Nanobody against a Pop8-like domain: design notes

The most distinctive residue of this site is a phenylalanine in a short proline-phenylalanine-leucine-proline stretch, where the target offers a binder a firm, greasy surface. The target is the Ribonucleases P/MRP subunit Pop8-like domain-containing protein from Agaricaceae, and the binder is a nanobody. The structures and the outcomes below are all computed; nobody has measured binding for any of these designs.

Target sequence: MYHYLRLRMFPPNKEALAVRKSISNALLQASGLSAERIFIDMLAIAGSGEECVLRVRSEDAPMVSTALISWEDGGKFSLVKESPFLPSLLAEPFLSGN
Starting nanobody: QVQLQESGGGLVQAGGSLRLSCAASGRTFNIAYVGWFRKAPGKEREFVAAIDWSSGSIYYADSVKGRFAFSRDNAKNTVYLQMNSLKPEDTAVYYCVALELVPISPRFPLLIVYWGQGTQVTVSS

Backbone model:
Amino acid sequence: MYHYLRLRMFPPNKEALAVRKSISNALLQASGLSAERIFIDMLAIAGSGEECVLRVRSEDAPMVSTALISWEDGGKFSLVKESPFLPSLLAEPFLSGN
Amino acid sequence: QVQLQESGGGLVQAGGSLRLSCAASGRTFNIAYVGWFRKAPGKEREFVAAIDWSSGSIYYADSVKGRFAFSRDNAKNTVYLQMNSLKPEDTAVYYCVALELVPISPRFPLLIVYWGQGTQVTVSS
């Protein structure tokens, strides 16, 4: 079972690898070696770089959201919305496809 | 890759019913969700209802739950939205939407959103 996190990023960041690095570092800071067991899929970064959408296992969602919200080195995350159902989470930045 | 064609919109009085259809064509690999969004005047597009394609689980926005019924016909690659007990606030352009998750990297699957052209639903008081 999956859970989806829509996060705001301050400052905005369009660089997928940089965002992934920040996520990995936040998890390592919060959980140490236990972070190796946490799978995080980054599904989208909004064109503005202001938001991203992550997919995690449902059991990991509380810890992942807490770790990211607590992270302040090089940027800041805040939780916009979470849901077990991806379509209900999406807004215009993620709907501007073809 | 994926093309979506909506039909079934129109003008109806409050309390009435309409049935929307969306036929999908093209490549449907990696499609994770299919559903409906709507755009009312002066509002951003919002989620209405969708199905998780693999599990068959159907989800509704709170504003339509109990009044709208989502279904699919796998043989025809078509999904439907039965809209009952329609209200003036349901007036919007309704879009069929498909969400694809393309596994182009291990931890960054590419999310692609496909849109139909939209079909107008107008509910008069």
């Amino acid at each position: 079972m999956y859970h989806y996190l829509r996060l705001r990023m301050f400052p905005p960041n369009k660089e997928a690898l940089a965002v992934r690095k920040s996520i990995s570092n936040a998890l390592l800071q919060a959980s140490g070696l236990s972070a190796e067991r946490i799978f995080i899929d980054m599904l989208a970064i909004a064109g503005s770089g202001e938001e991203c959408v992550l997919r995690v296992r449902s059991e990991d969602a509380p810890m992942v959201s807490t770790a990211l919200i607590s992270w302040e080195d090089g940027g800041k995350f805040s939780l916009v919305k979470e849901s077990p159902f991806l379509p209900s989470l999406l807004a215009e930045p993620f709907l501007s496809g073809n | 890759q994926v093309q979506l064609q909506e039909s079934g919109g129109g003008l109806v009085q409050a309390g009435g019913s309409l049935r929307l259809s969306c036929a999908a064509s093209g490549r449907t690999f990696n499609i994770a969700y299919v559903g409906w969004f709507r755009k009312a005047p002066g509002k951003e597009r919002e989620f209405v209802a969708a199905i998780d394609w693999s599990s068959g689980s159907i989800y509704y926005a709170d504003s339509v739950k109990g009044r709208f019924a989502f279904s699919r016909d796998n043989a025809k690659n078509t999904v439907y939205l039965q809209m009952n007990s329609l209200k003036p606030e349901d007036t919007a352009v309704y879009y069929c939407v498909a969400l694809e998750l393309v596994p182009i990297s291990p931890r960054f699957p590419l999310l692609i959103v496909y849109w139909g052209q939209g079909t107008q639903v107008t509910v008069s008081s």

That phenylalanine is target Phe85, between Pro84 and Leu86-Pro87. In the starting model, binder Tyr33 in CDR1 lies against Phe85, Leu86 and Pro87 and hydrogen-bonds to target Tyr4. Ala50 and Tyr59 in CDR2 also touch Phe85. Leu99, Leu101 and Leu111 in CDR3 meet target leucines, and framework Arg45 forms a salt bridge with target Glu92. Around the greasy centre lie charged target residues: Arg20, Asp41 and Arg55. Each design below changes the template, meaning the best design so far, and replaces it only if it is predicted to bind better.

The first design carries Y59H+P109H, one mutation in CDR2 and one in CDR3. The annotation for this pair is that it makes the nanobody bind the target better, by prediction, so both mutations enter the template. His59 keeps the contact with Phe85 that Tyr59 had. Pro109 only rests on Asp41 and Leu43, whereas His109 keeps those contacts and adds hydrogen bonds to Asp41 from both side chain and backbone, plus a backbone pairing with Met42. A polar side chain beside an acidic residue probably helps, though the pair was not split.

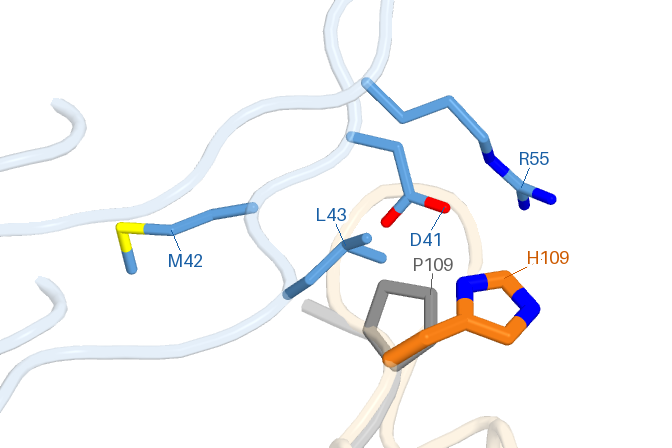
P109H, with the old side chain in gray, the new one in orange and target residues Asp41, Met42, Leu43 and Arg55 in blue. These views use one predicted model apiece and draw its polar contacts as dashes; the text counts only contacts that most of the models share.

Next comes L99T+P106I, both in CDR3. Set against the template, this variant is predicted to be a much weaker binder, and it is dropped. Leu99 covers Leu86, Pro87 and Leu90; Thr99 keeps only a marginal contact with Leu90, and neighbouring Leu111 loses Leu90 too. Residue 106 grazes Phe39 before and after. The smaller, more polar threonine is the likelier cause, but the two mutations were made together.

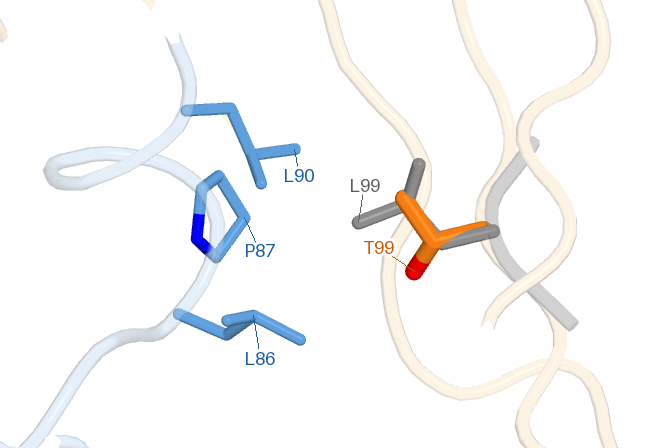
L99T beside target residues Leu86, Pro87 and Leu90.

L101F changes a CDR3 leucine that sits on target Leu43. If it goes ahead, the template is expected to remain the better binder, by a plain margin, so Leu101 stays. Phe101 actually reaches more of the target, touching Tyr4, Leu43, Arg55 and Leu86. The contacts therefore don't account for the loss; the larger ring may simply fit poorly.

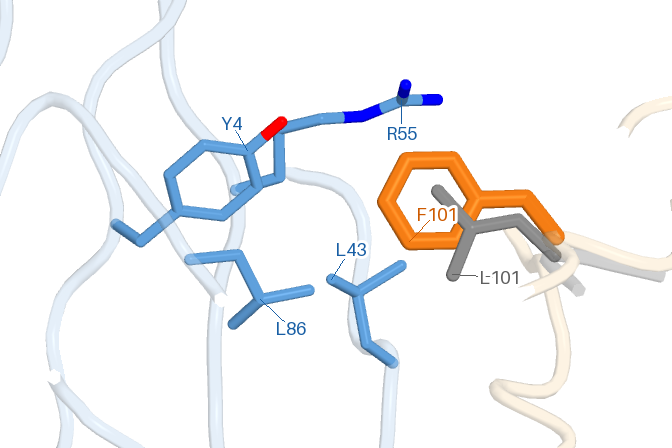
L101F beside target residues Tyr4, Leu43, Arg55 and Leu86.

Y33F removes only the hydroxyl from the CDR1 tyrosine. Swapping it in is predicted to leave the nanobody an about equally good binder, and with no gain the template keeps Tyr33. The hydrogen bond to Tyr4 goes, but Phe33 still lies on Phe85, Leu86 and Pro87 and now touches Tyr4 as well. The retained aromatic contact probably makes up for the lost polar one.

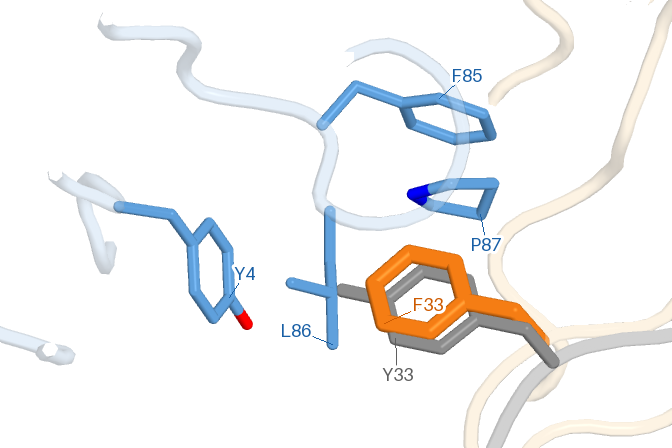
Y33F beside target residues Tyr4, Phe85, Leu86 and Pro87.

L111R acts near the end of CDR3, where Leu111 pairs backbone to backbone with Leu43 and covers Leu90. Once it is made, the modelled interaction with the target is severely undermined, and the mutation is rejected. The new side chain is not placed reliably enough to read its contacts. A positive charge is a poor match for a leucine-lined spot, which is a reasonable guess at the cause.

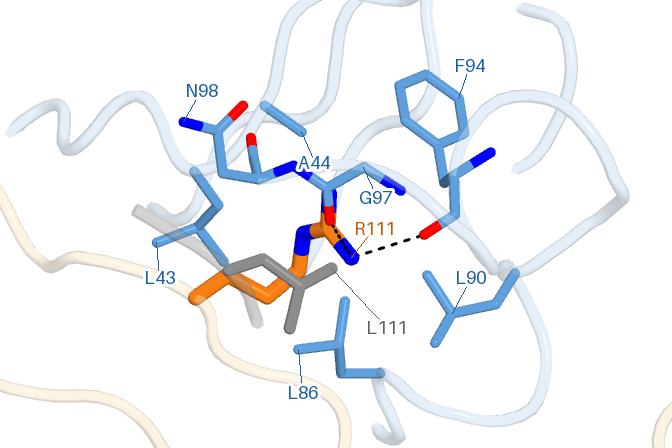
L111R beside target residues Leu43, Ala44, Leu86, Leu90, Phe94, Gly97 and Asn98.

A50V adds a little bulk in CDR2, where Ala50 touches Phe85 and Pro87. The annotation here is that it makes the nanobody bind much worse, again by prediction, so the alanine stays. Val50 keeps both contacts, but the surroundings change: Tyr33 loses its hydrogen bond to Tyr4, Phe37 moves from Leu95 to Pro87 and Leu90, and Glu44 leaves Glu92. The extra size may be what disturbs these neighbours.

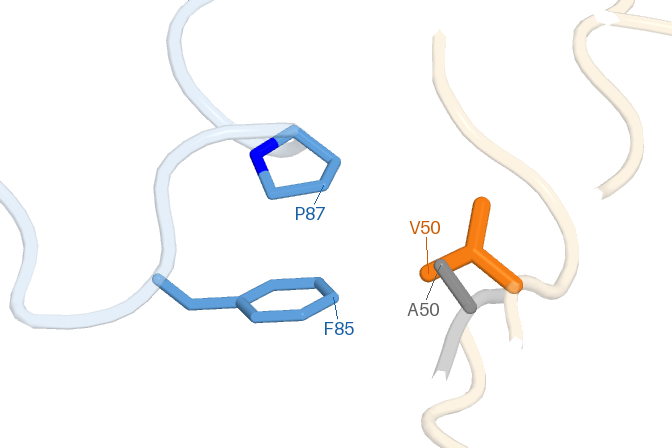
A50V beside target residues Phe85 and Pro87.

Y33Q+L111A changes CDR1 and CDR3 together. Against the template, the variant is predicted to be a weaker binder, and neither mutation is kept. Gln33 hydrogen-bonds to the backbone of Pro84 and Leu86 and still touches Tyr4 and Phe85, but its contact with Pro87 goes. Ala111 loses the backbone pairing with Leu43 and the cover over Leu90. The whole binding pose shifts, and Arg45 gives up its backbone hydrogen bond to Glu92. Both residues shed greasy surface, so the blame can't be divided.

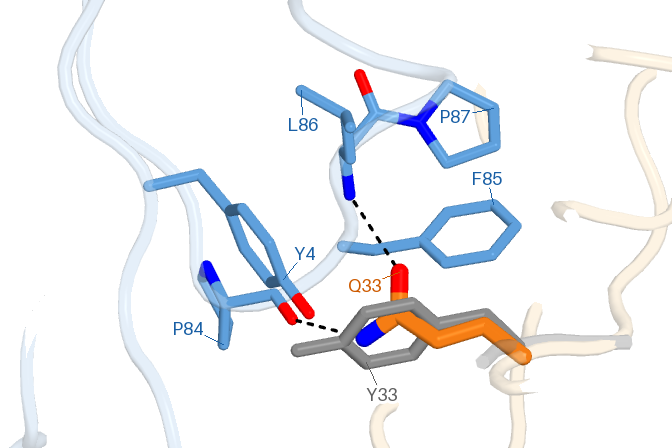
Y33Q, with the old binder laid onto the new pose, beside target residues Tyr4, Pro84, Phe85, Leu86 and Pro87.

R107K+V113I makes two conservative changes in CDR3. If the pair goes ahead, the template is expected to be outperformed, and both mutations are carried forward. The contacts don't explain this. Arg107 has backbone hydrogen bonds to Arg20 and Met42, while Lys107 only skims Phe39 and Asp41; residues 108 and 109 lose backbone bonds too. Ile113 lies lightly against Leu90, Phe94 and Leu95, where Val113 skimmed Phe94 and Ser96.

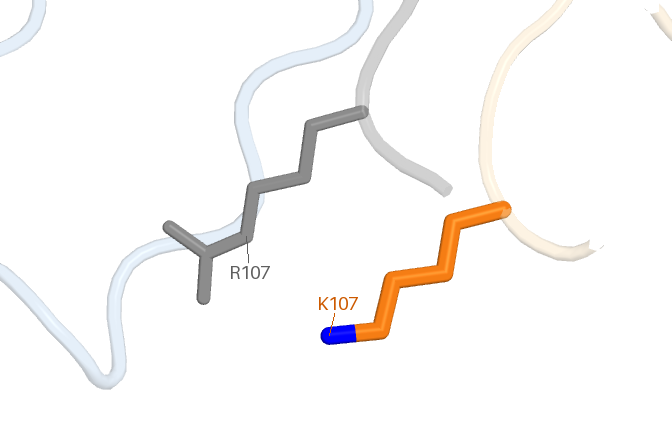
R107K, with the old binder laid onto the new pose and no target residue close enough to be drawn.

L101W returns to the leucine over Leu43, this time with a still larger aromatic. Swapping it in is predicted to leave a far weaker binder, so Leu101 stays again. Trp101 keeps Leu43 and adds Leu86, but Leu99 loses Leu86 and Pro87, and His109 loses a hydrogen bond to Arg55. The bulky ring probably crowds its neighbours.

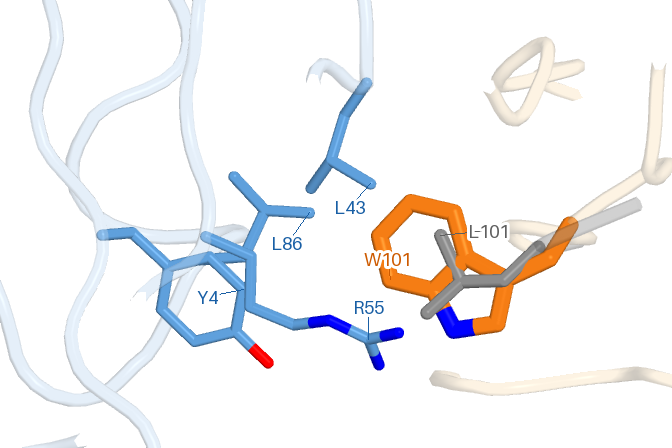
L101W beside target residues Tyr4, Leu43, Arg55 and Leu86.

Y33D+H59Y puts an acid in CDR1 and restores the original tyrosine in CDR2. Once the pair is made, the predicted interaction is badly undermined, and the template is unchanged. Asp33 keeps only Pro87, losing Phe85, Leu86 and the bond to Tyr4, while Tyr59 holds Phe85 just as His59 did. A small charged side chain on a greasy surface is the likelier problem, although the reversion at 59 may contribute.

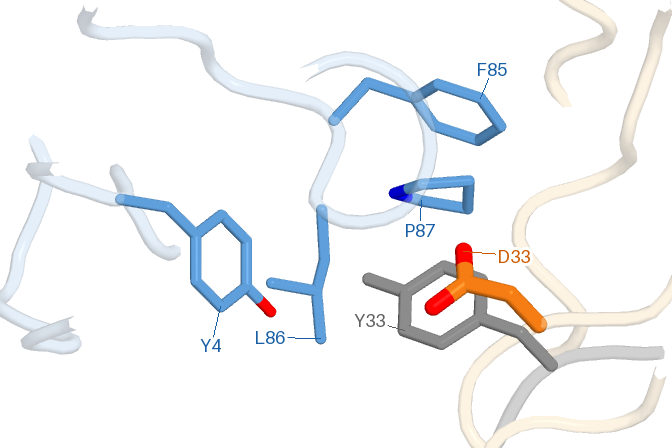
Y33D beside target residues Tyr4, Phe85, Leu86 and Pro87.

A50Y+I104Y places two tyrosines, one in CDR2 and one in CDR3. By prediction, the annotation is that the pair makes the nanobody bind much worse, and it is discarded. Tyr50 still touches Phe85 and Pro87, and Tyr104 gains a hydrogen bond to Arg20, yet Leu111 slips from Leu90 to Ala44. As with valine, added bulk at 50 may be the trouble, but this pair doesn't isolate it.

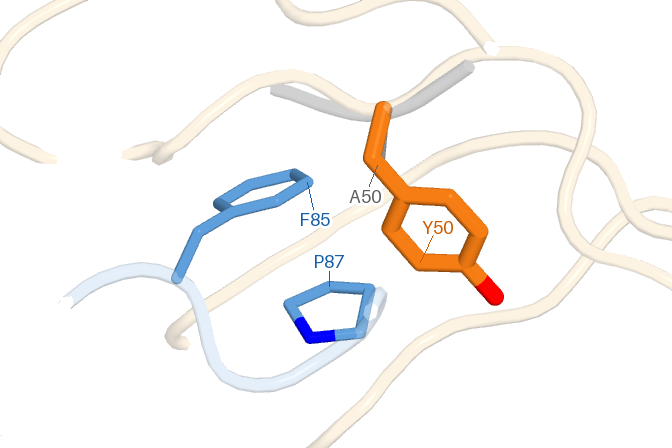
A50Y beside target residues Phe85 and Pro87.

F108N replaces a CDR3 phenylalanine that rests on Asp41. Set against the template, the variant is predicted to be a stronger binder, and Asn108 is carried forward. It gives up the contact with Asp41 and forms a hydrogen bond to Arg20. A polar side chain plausibly suits this charged edge of the site better than a greasy ring.

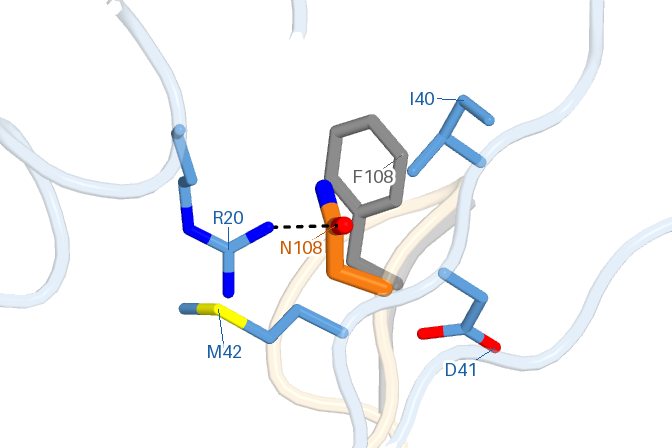
F108N beside target residues Arg20, Ile40, Asp41 and Met42.

S57R+L111G joins a CDR2 change to another at the CDR3 leucine. If it goes ahead, the template is expected to be the better binder by a wide margin, so it stays. Neither new residue is placed reliably in the model. Ser57 only grazes Phe85, whereas Leu111 covers Leu43 and Leu90, and glycine has no side chain to replace that cover. This points to residue 111 without proving it.

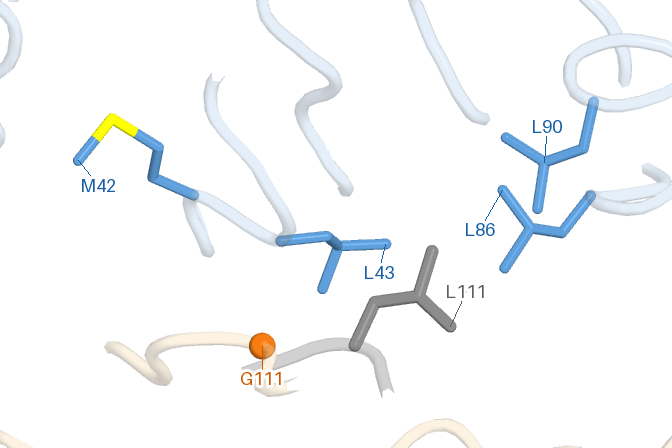
L111G beside target residues Met42, Leu43, Leu86 and Leu90.

S57A+L111F tests the opposite change in size at 111. Swapping in the pair is predicted to leave a far weaker binder, and it is not kept. Ala57 grazes Phe85 just as serine did. Phe111 covers Leu43, Ala44, Leu90 and Phe94, more than leucine reached, but its backbone pairing with Leu43 is gone. The larger ring may not fit while that pairing holds.

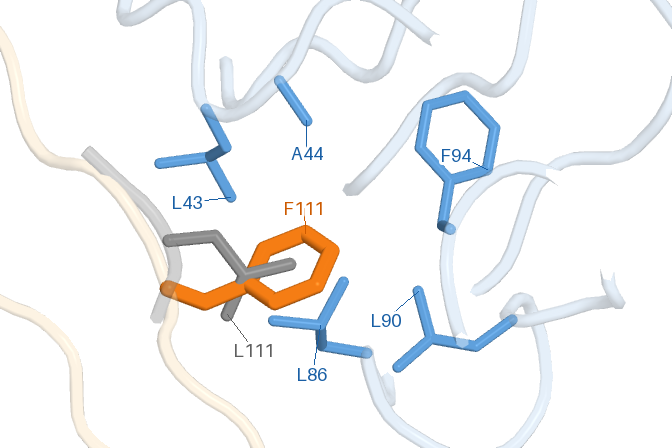
L111F beside target residues Leu43, Ala44, Leu86, Leu90 and Phe94.

N108F+H109R restores the old phenylalanine and puts an arginine next to it. Once both are made, the predicted interaction is strongly undermined, and the template keeps Asn108 and His109. Phe108 touches Leu17, Arg20 and Met42 but lacks asparagine's hydrogen bond. Arg109 gains a salt bridge with Asp41, yet it also lies close to Arg55, and Lys107 now sits near Arg20. Repulsion between these positive charges may outweigh the salt bridge.

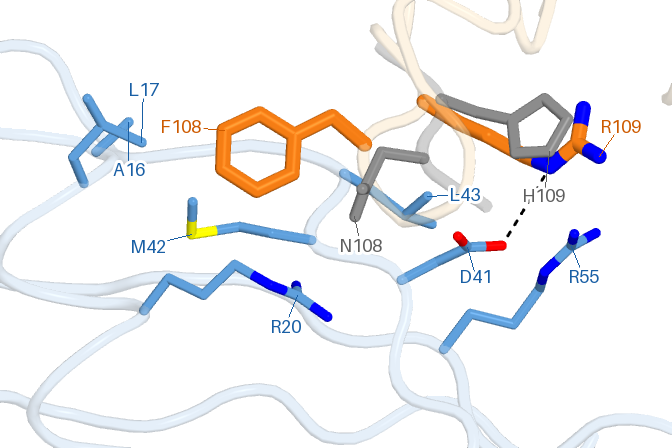
N108F and H109R beside target residues Ala16, Leu17, Arg20, Asp41, Met42, Leu43 and Arg55.

Y33F+L111F combines two mutations already seen in other designs. The annotation is that they make the nanobody bind much worse, by prediction, and both are dropped. Phe33 again trades the hydrogen bond for contact with Tyr4, and Phe111 again loses its backbone pairing with Leu43. Since Y33F alone made little difference in an earlier template, L111F is the likelier cause.

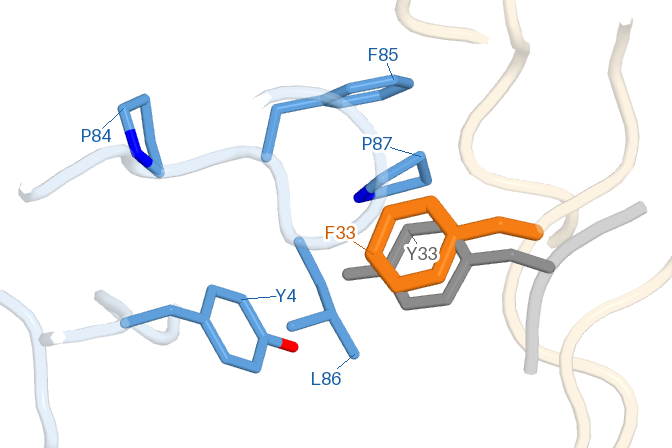
Y33F beside target residues Tyr4, Pro84, Phe85, Leu86 and Pro87.

Y33M+N108A removes an aromatic ring from CDR1 and a polar group from CDR3. Against the template, this variant is predicted to be a far weaker binder, so neither is kept. Met33 still touches Phe85, Leu86 and Pro87 but has no bond to Tyr4; Ala108 loses the hydrogen bond to Arg20 and only skims Asp41. Either loss could matter.

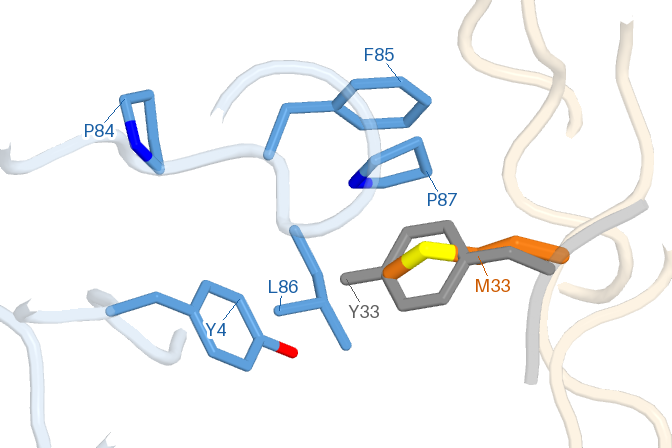
Y33M beside target residues Tyr4, Pro84, Phe85, Leu86 and Pro87.

Y33M+K107H repeats the methionine, with a histidine in CDR3. If it goes ahead, the template is expected to be much the better binder, and it stands. Met33 behaves as before, and His107 gains a fuller contact with Phe39. With phenylalanine tolerated at 33, the missing aromatic ring is a more likely culprit than the missing hydrogen bond, but His107 can't be cleared.

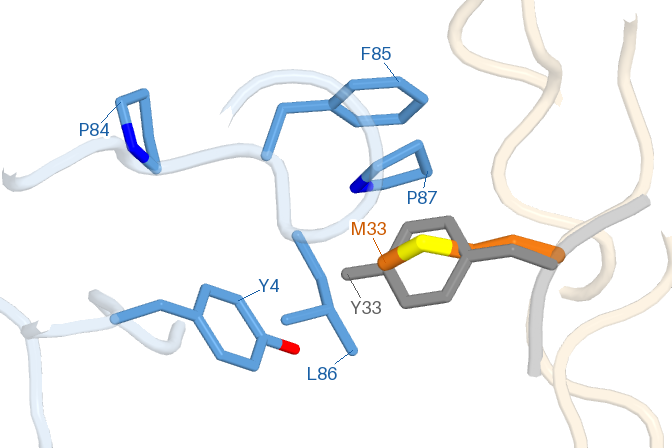
Y33M beside target residues Tyr4, Pro84, Phe85, Leu86 and Pro87.

The best design overall therefore carries Y59H, P109H, R107K, V113I and F108N, and is predicted to bind far better than the starting nanobody.

Final nanobody: QVQLQESGGGLVQAGGSLRLSCAASGRTFNIAYVGWFRKAPGKEREFVAAIDWSSGSIHYADSVKGRFAFSRDNAKNTVYLQMNSLKPEDTAVYYCVALELVPISPKNHLLIIYWGQGTQVTVSS

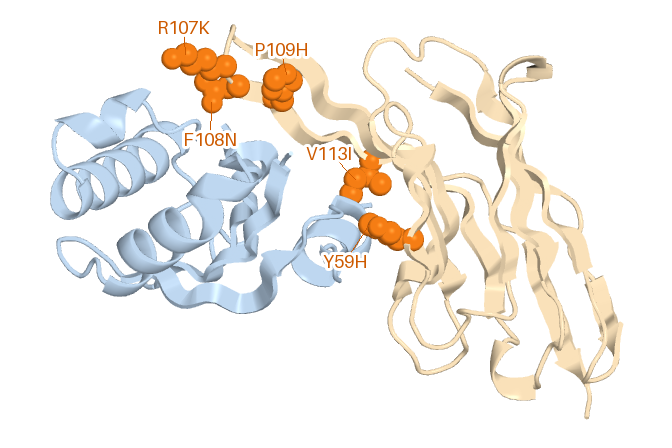
The whole final complex, with the target in pale blue, the binder in pale orange and the side chains that differ from the start as orange spheres.

What this target wants, as far as the predictions go, is a greasy centre with a polar edge. At 33 they favor an aromatic side chain over Phe85, Leu86 and Pro87: tyrosine and phenylalanine come out about even, while designs with glutamine, aspartate or methionine fall behind, always alongside a second mutation. At 50 they favor small alanine; valine alone is costly, and tyrosine fails in a pair. Leucine is favored at 101, where both larger aromatics lose on their own. It is also favored at 111, where arginine fails alone and alanine, glycine and phenylalanine fail in pairs. Leu99 looks worth keeping, on the evidence of one paired design.

At the edge, the predictions favor asparagine at 108, within hydrogen-bonding reach of Arg20, and histidine at 109, beside Asp41 and Arg55, though histidine was only ever tested in company. Lys107 and Ile113 arrived together in a better design, for reasons the contacts don't show. The framework contacts, including Arg45 with Glu92 and Trp115 with Leu95, were never mutated, so keeping them is the cautious choice. The things to avoid are charge or lost surface over the greasy centre, extra bulk at 50 and 101, and more positive charge near Arg20 and Arg55.